The target was peroxisome biogenesis protein 5 from Chlamydomonadales.

Target sequence: MRAWTNLGISYANLGEYDRSAAFYVRALGLNAAAEHVWGYLRTSLACSGRLELMGAVESKDLAALQTALPLE

Starting antibody Fv, with heavy (HC) and light (LC) chains each numbered sequentially: VH: QVQLVQSGAEVKKPGASVKVSCKASGYTYTDYKIHWVRQAPGQGLEWMGETQMNFGYTTYNEKFKGKATMTRDTSTSTAYMELSSLRSEDTAVYYCTIEDFLLLALPYWGQGTLVTVSS VL: DIVMTQTPLSLSVTPGQPASISCRSSQSLVIEDDHIFLEWYLQKPGQSPKLLIYKGSNRESGVPDRFSGSGSGTGFTLKISRVEAEDVGVYYCFQGKSDPATFGGGTKLEIK

Predicted structure:
């Protein structure tokens, strides 16, 4: 949980927002109740221009987000 | 160039509260965490928790939930830790430190604040 | 909680001799095979802790090359190839992989 969130923050600081979002989705897969990580995810998706995913973020549709934002 | 300056030493009686400040300067990244680390006399280092400075999210070590309250003021780049219902066991040096998101480590530390709790 | 066990608790070293400090974690500190969440810190007498090694083996800026970190998974080692008087202090390993983050118990290095 902690490590995935920290990796997401690190990549966001590097400007790699899609990869940042993918790490946040992995963290949420471990604990979907982590409200602050949903906030981080929203911010990175907005910065990446992935506005089509905002509905999934607001509804907390983790399965859709996992499909759209896979880790390599 | 990066500095963390903590508030001065405090002497408190049991049952009182204390608020330690930690002012960061020279750190240019927009998103970082301030961690708090405790060291009781003659003992090792103990992680207490952290505050995300941009969003204000705080994660506590369960051991210190209810004892410590961590906050921040983004306009002054200052983190705070308040310790409530002080006991003699709370006597320790309290450090703040910045987690650098590029290193994912703690390269910058404050000078420490000694809090002494005695009757 | 991830328990971090350091050995030895203390060591006394003749200047110029090597030293080795071990840290074992109760769970793997590696994510995605490449990300190691293990750090080493030195606290010299009367001072704040100072970062030596991050990500298992990377030296922080200004740390002499006689310090090296190695290991992966649950076992990690800090080595000092030639101990100097300024290396005296307590060495801590630290994990930031899982909440709560945890330090090892420390290893005191003294000059014989």
């Amino acid at each position: 949980m902690r490590a995935w969130t920290n990796l997401g923050i690190s990549y966001a600081n590097l400007g790699e927002y899609d990869r940042s979002a993918a790490f946040y989705v992995r963290a949420l897969g471990l604990n979907a109740a982590a409200e602050h990580v949903w906030g981080y995810l929203r911010t990175s998706l907005a910065c990446s221009g992935r506005l089509e995913l905002m509905g999934a973020v607001e509804s907390k549709d983790l399965a859709a987000l996992q499909t759209a934002l896979p880790l390599e | 160039q990066v500095q963390l300056v903590q508030s001065g030493a405090e002497v408190k009686k049991p049952g009182a509260s204390v608020k330690v400040s930690c002012k960061a300067s020279g750190y240019t990244y927009t998103d970082y965490k301030i961690h708090w680390v405790r060291q009781a006399p003659g003992q090792g280092l103990e992680w207490m928790g952290e505050t995300q400075m941009n969003f204000g999210y705080t994660t506590y070590n369960e051991k210190f939930k209810g004892k410590a309250t961590m906050t921040r003021d983004t306009s002054t780049s200052t983190a705070y830790m308040e310790l409530s219902s002080l006991r003699s066991e709370d006597t320790a040096v309290y450090y703040c430190t910045i987690e650098d998101f590029l290193l994912l480590a703690l390269p910058y530390w404050g000078q420490g604040t000694l809090v002494t709790v005695s009757s | 909680d991830i328990v971090m066990t350091q050995t030895p608790l203390s060591l006394s070293v003749t200047p110029g001799q090597p030293a080795s400090i071990s840290c074992r974690s109760s769970q793997s500190l590696v994510i995605e095979d490449d990300h190691i969440f293990l750090e080493w810190y030195l606290q010299k007498p009367g001072q704040s802790p100072k970062l030596l090694i991050y990500k298992g083996s990377n030296r922080e800026s200004g740390v002499p090359d006689r310090f090296s970190g190695s290991g992966s998974g649950t076992g990690f080692t800090l080595k000092i190839s030639r101990v100097e008087a300024e290396d005296v202090g307590v060495y801590y390993c630290f994990q930031g992989k899982s909440d709560p983050a945890t330090f090892g118990g420390g290893t005191k290095l003294e000059i014989k």

All structures and binding effects described here were computed rather than measured.

## Candidate 1

HC D31N and LC A101P replaced an aspartate that grazed target Ile9 and Asn13 and an alanine that grazed target Arg2. The candidate was predicted to bind better and became the template. HC Asn31 settled against Ile9 and Asn13, hydrogen-bonding to the latter through side chain and backbone, while LC Pro101 rested on Arg2. Either closer fit could explain the gain.

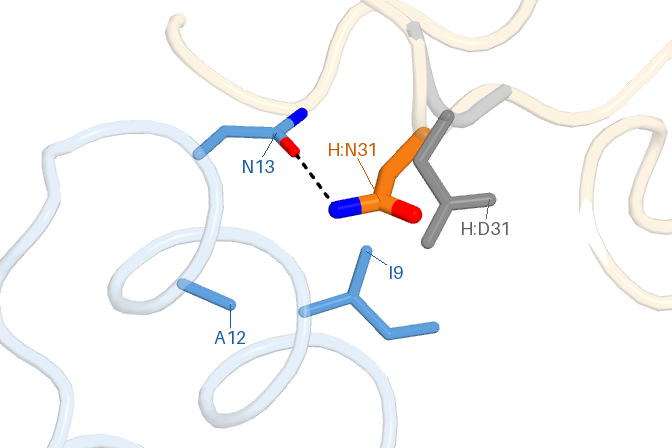
HC D31N beside target Ile9, Ala12 and Asn13, with the old side chain gray, the new one orange and target residues blue. Here and below, any dashes link polar atoms that lie close in one sampled model; the discussion ignores those that don't recur across predictions.

## Candidate 2

HC Y57S was combined with LC I31L, S98T and D99F. HC Tyr57 had contacted target His36, and LC Ile31 target Ala3, Trp4 and Leu7. LC Ser98 had brushed target Arg2, which formed a salt bridge with LC Asp99. Predicted binding was far worse. The salt bridge and those His36 and Leu7 contacts disappeared, as did the HC Asn31 side-chain bond to target Asn13, and each loss may have contributed.

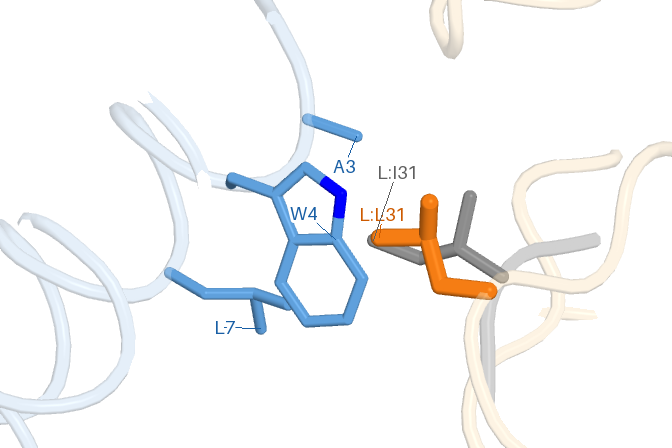
LC I31L with target Ala3, Trp4 and Leu7.

## Candidate 3

HC E99M replaced a glutamate that paired with target Arg2 and hydrogen-bonded to Asn6, and LC P101V replaced the proline against Arg2. The prediction was essentially unchanged, and the template was kept. Valine preserved the Arg2 contact, while methionine only skimmed Asn6, suggesting that the glutamate's polar bonds were dispensable.

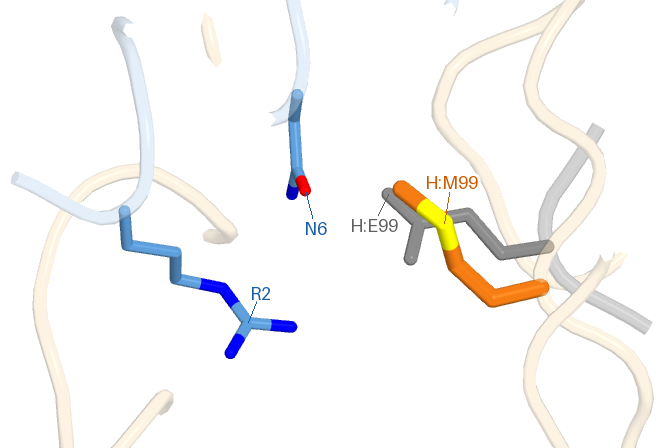
HC E99M with target Arg2 and Asn6.

## Candidate 4

HC K33V, E99A, F101I and L104R altered residues that all touched target Asn6. HC Glu99 had also paired with target Arg2, and HC Phe101 had covered target Ile9 and Ser10. This candidate came out behind in the prediction. Isoleucine shifted to target Asn13 and Leu14, and the other new residues made no lasting contact. Leaving Asn6 uncovered probably outweighed any relief from removing HC Lys33 from beside the like-charged Arg2.

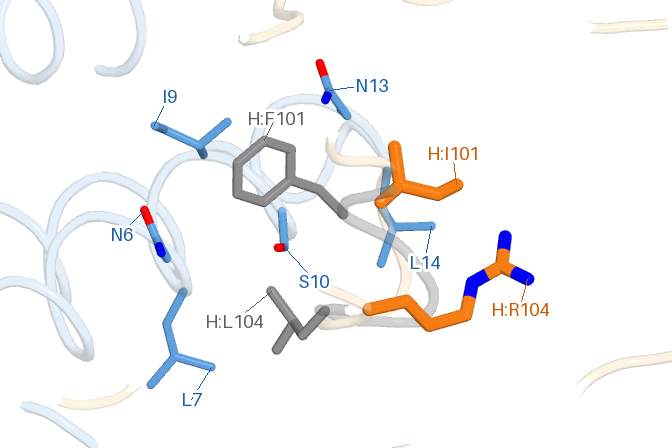
HC F101I and L104R with target Asn6, Leu7, Ile9, Ser10, Asn13 and Leu14.

## Candidate 5

LC H35Y exchanged a histidine lying against target Leu7. The substitution was expected to help and entered the template. Tyrosine retained Leu7, reached target Phe23 and hydrogen-bonded to target Tyr11 and Arg19. Its larger ring and terminal hydroxyl apparently suited this patch of mixed hydrophobic and polar groups.

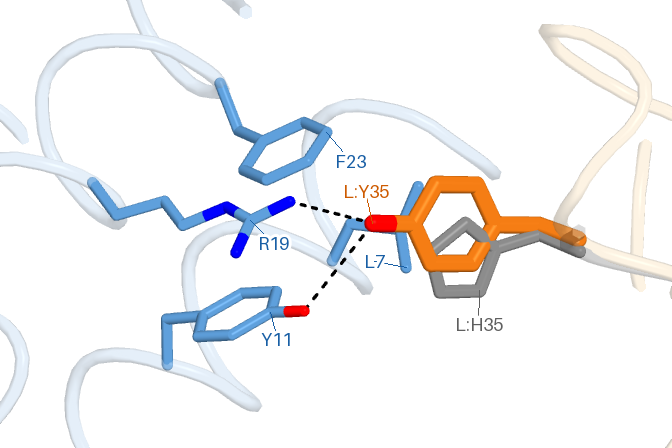
LC H35Y with target Leu7, Tyr11, Arg19 and Phe23.

## Candidate 6

HC N31T and Y57L accompanied LC I31F and K97S. On the target, HC Asn31 had engaged Ile9 and Asn13, HC Tyr57 His36, LC Ile31 Ala3 and Trp4, and LC Lys97 the Ala3 backbone. The candidate was predicted to bind far worse. HC Thr31 touched target Ile9 and Tyr40 but abandoned Asn13, while the other substituted positions kept their partners. The missing Asn13 bonds were a plausible cause, although LC Tyr35 also lost target Phe23.

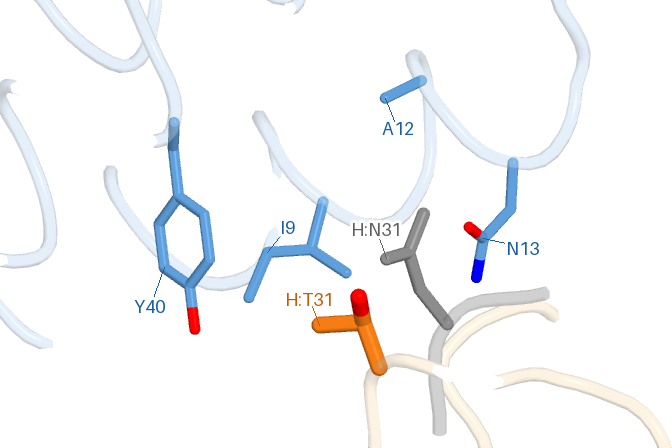
HC N31T with target Ile9, Ala12, Asn13 and Tyr40.

## Candidate 7

HC N31Y and E50M replaced the asparagine bonded to target Asn13 and a glutamate salt-bridged to target Arg2. The pair fell far behind in the prediction. Tyrosine touched only target Ile9, and methionine found no stable partner. Neither reproduced the earlier polar interactions, which likely accounted for the decline.

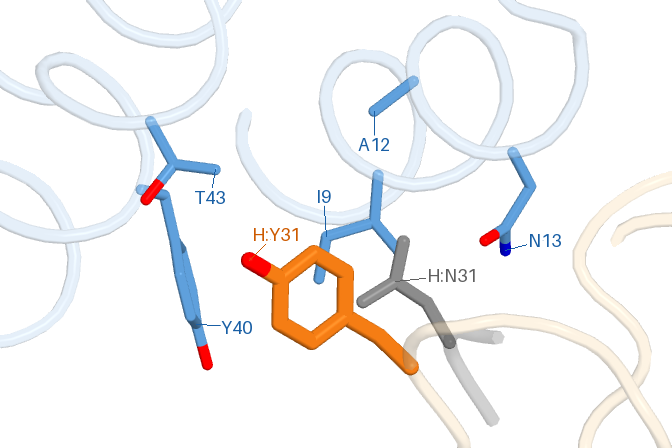
HC N31Y with target Ile9, Ala12, Asn13, Tyr40 and Thr43.

## Candidate 8

HC Y57M and L104M were made with LC S98T and P101S. HC Tyr57 had met target His36, HC Leu104 target Asn6 and Ser10, and both LC residues had bordered target Arg2. The set was expected to hurt considerably. HC Met57 kept His36, HC Met104 lay against target Asn6 and Leu7, LC Ser101 hydrogen-bonded to Arg2, and LC Thr98 was disengaged. The unaltered HC Asn31 lost its bonds to target Asn13, so the damage may have been partly indirect.

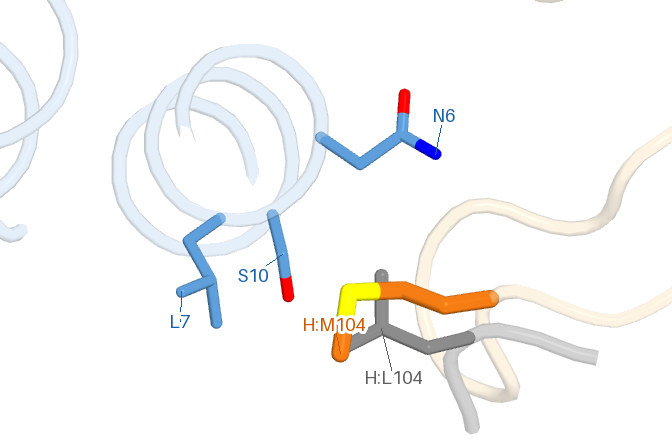
HC L104M with target Asn6, Leu7 and Ser10.

## Candidate 9

LC G96W replaced a glycine whose backbone hydrogen-bonded to target Arg2. Modelled binding was far worse. Tryptophan pressed against target Arg2, Ala3 and Asn6, but the backbone bond and the HC Glu99 salt bridge were lost, and HC Phe101 shifted along the helix. The indole was probably too bulky for this site.

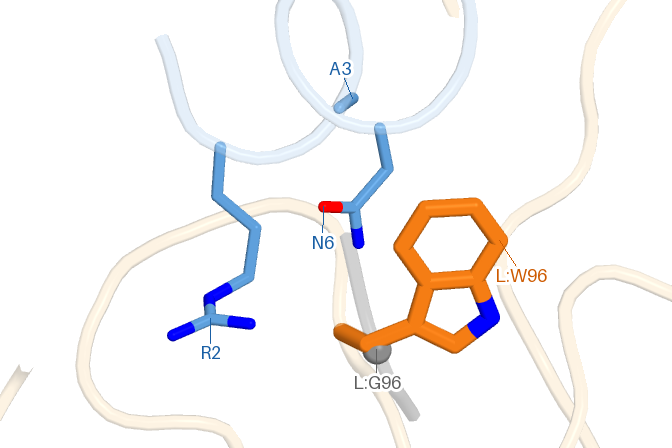
LC G96W with target Arg2, Ala3 and Asn6.

## Candidate 10

HC E99Y was joined by LC F37P, K97Y and S98D. On the target, HC Glu99 had bonded to Arg2 and Asn6, LC Phe37 had covered Ala3 and Leu7, LC Lys97 had held the Ala3 backbone, and LC Ser98 had brushed Arg2. The candidate came out ahead in the prediction and became the template.

HC Tyr99 gave up the salt bridge but both hydrogen-bonded to Asn6 and lay against it. LC Tyr97 kept the backbone bond and added contact with target Trp4, LC Pro37 retained only Ala3, and LC Asp98 grazed target Met1 and Arg2. Nearby, LC Glu32 gained a hydrogen bond to Trp4 and contacts with target Phe23 and Leu71. Closer packing around Trp4 and Asn6 may have helped, though no substitution was isolated.

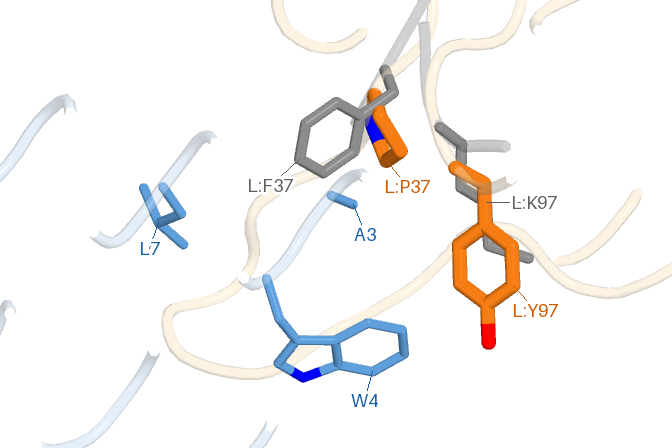
LC K97Y and F37P with target Ala3, Trp4 and Leu7.

## Candidate 11

HC L103K changed a CDR-H3 leucine with no persistent target contact. Predicted binding stayed about level, and the substitution was not kept. Lysine was equally unengaged, which presumably let its charge be tolerated.

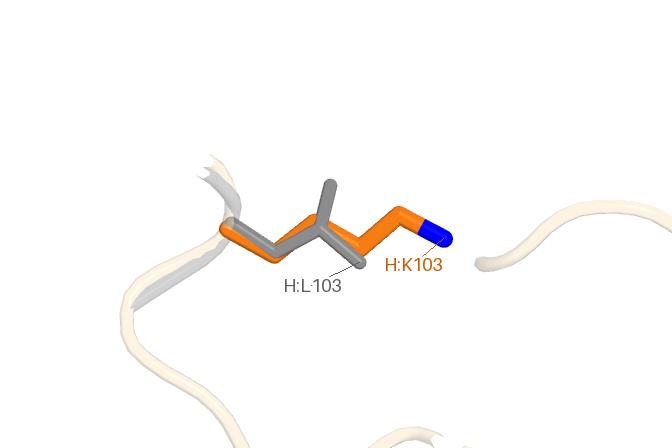
HC L103K, with no target residue near enough to draw.

## Candidate 12

HC N54G and LC G96S replaced an asparagine without a regular target partner and a glycine now only lightly touching target Arg2 and Ala3. The prediction hardly moved, and the template stood. HC Gly54 remained free and LC Ser96 kept the same light contacts, suggesting room for a small side chain.

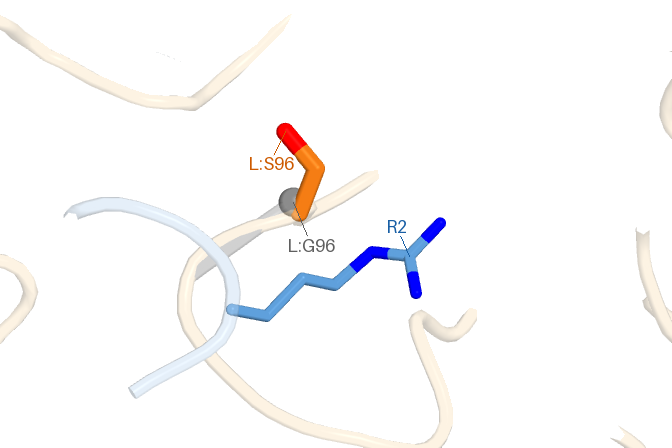
LC G96S with target Arg2.

## Candidate 13

HC Y57R was combined with LC E32D, D33E and D98I. On the target, HC Tyr57 had touched His36 and LC Asp98 had skirted Met1 and Arg2. LC Glu32 had bonded to target Trp4 and Arg26, and LC Asp33 to target Tyr11 and Arg19. The candidate was predicted to bind far worse, in a different pose. HC Arg57 paired with target Glu16, LC Asp32 grazed target Arg42, and the other new residues were disengaged. The CDR-L1 swaps preserved charge, so side-chain length may have mattered, but the new arginine could also have driven the shift.

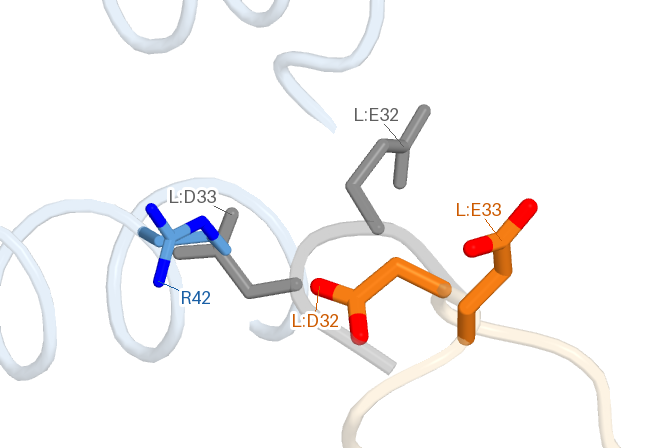
LC E32D and D33E with target Arg42, the old binder overlaid on the new pose.

## Candidate 14

LC N58I altered a CDR-L2 asparagine that did not engage the target. It was expected neither to help nor to hurt and was not retained. Isoleucine likewise found no partner, consistent with a position outside the interface.

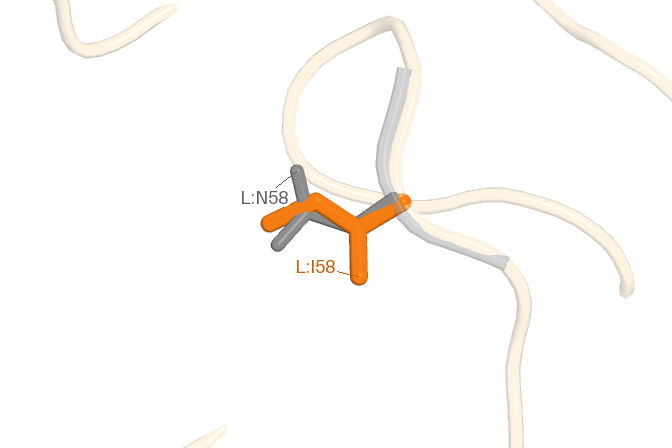
LC N58I, with no target residue near enough to draw.

## Candidate 15

HC N31F came with LC Y97F, D98H and D99N. The outgoing residues had respectively bonded to target Asn13, engaged Ala3 and Trp4, brushed Met1 and Arg2, and formed a salt bridge with Arg2. The candidate came out far behind in the prediction. No reliable pose emerged, so new contacts could not explain the result, although removing partners of Asn13 and Arg2 was a possible cause.

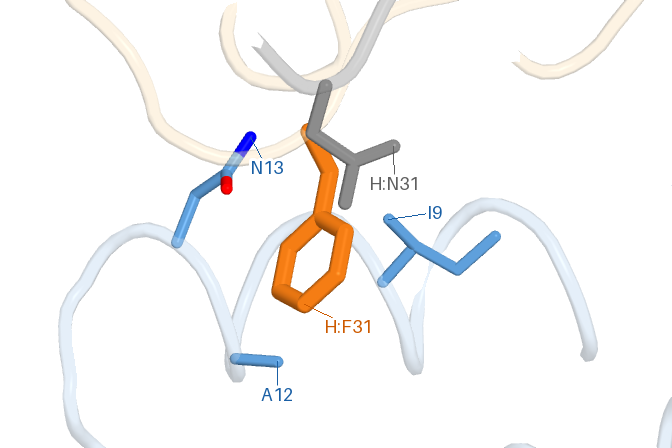
HC N31F with target Ile9, Ala12 and Asn13.

## Candidate 16

LC G96S alone replaced the glycine bordering target Arg2 and Ala3. Computed binding was about the same, and the template was unchanged. Serine again touched both only lightly, supporting the inference that tryptophan's bulk had been the problem here.

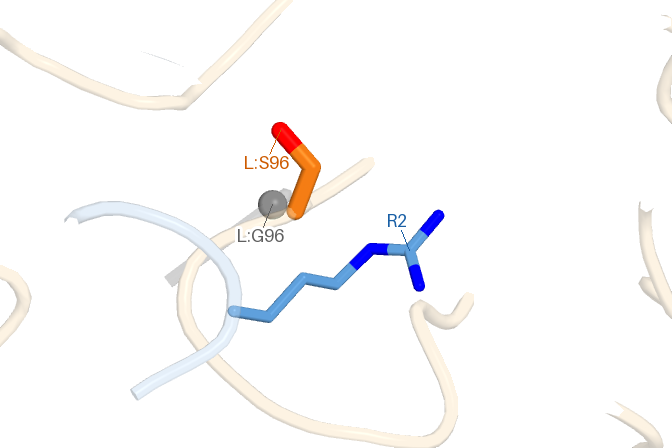
LC G96S beside target Arg2.

## Final design

Candidate 10 was the best overall and was predicted to bind far better than the starting Fv, with a confidently modelled interface. It carried HC D31N and E99Y and LC H35Y, F37P, K97Y, S98D and A101P.

Final sequence: VH: QVQLVQSGAEVKKPGASVKVSCKASGYTYTNYKIHWVRQAPGQGLEWMGETQMNFGYTTYNEKFKGKATMTRDTSTSTAYMELSSLRSEDTAVYYCTIYDFLLLALPYWGQGTLVTVSS VL: DIVMTQTPLSLSVTPGQPASISCRSSQSLVIEDDYIPLEWYLQKPGQSPKLLIYKGSNRESGVPDRFSGSGSGTGFTLKISRVEAEDVGVYYCFQGYDDPPTFGGGTKLEIK

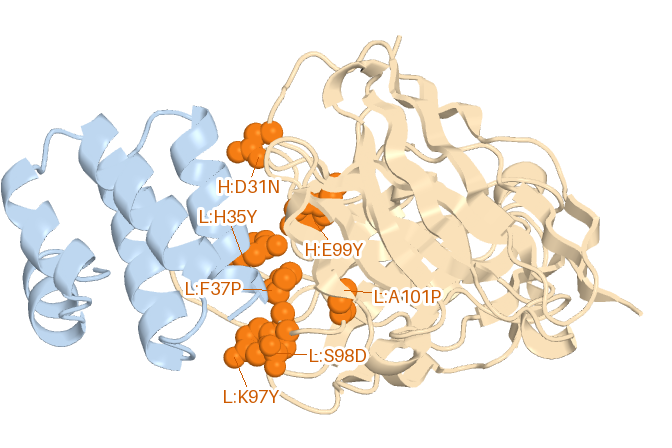
The final complex, with the target pale blue, the binder pale orange and side chains differing from the start as orange spheres.

## What the predictions favored

Along the target's first helix, the predictions favored acidic HC Glu50 and LC Asp99 around Arg2, with proline or valine at LC 101. Target Ala3 and Trp4 were covered by hydrophobic LC Ile31 and aromatic LC Tyr97. Target Asn6 took hydrogen bonds from HC Lys33 and Tyr99, while HC Phe101, Leu102 and Leu104 covered the helix from there to Leu14. HC Asn31 supplied an amide for target Asn13.

Tyrosine at LC 35 gave the only predicted gain traceable to a single substitution. In the final model it lay against target Ala3 and Leu7, while LC Asp33 bonded to target Tyr11 and Arg19, and LC Glu32 paired with target Arg26.

The predictions disfavored bulk at LC 96 and stripping away the partners of target Asn6. Every candidate that replaced HC Asn31, Glu50 or Tyr57, or LC Ile31, Glu32, Asp33 or Asp99, was predicted to bind far worse, although always alongside other substitutions. HC 54, HC 103 and LC 58 tolerated the changes tried, without predicted benefit.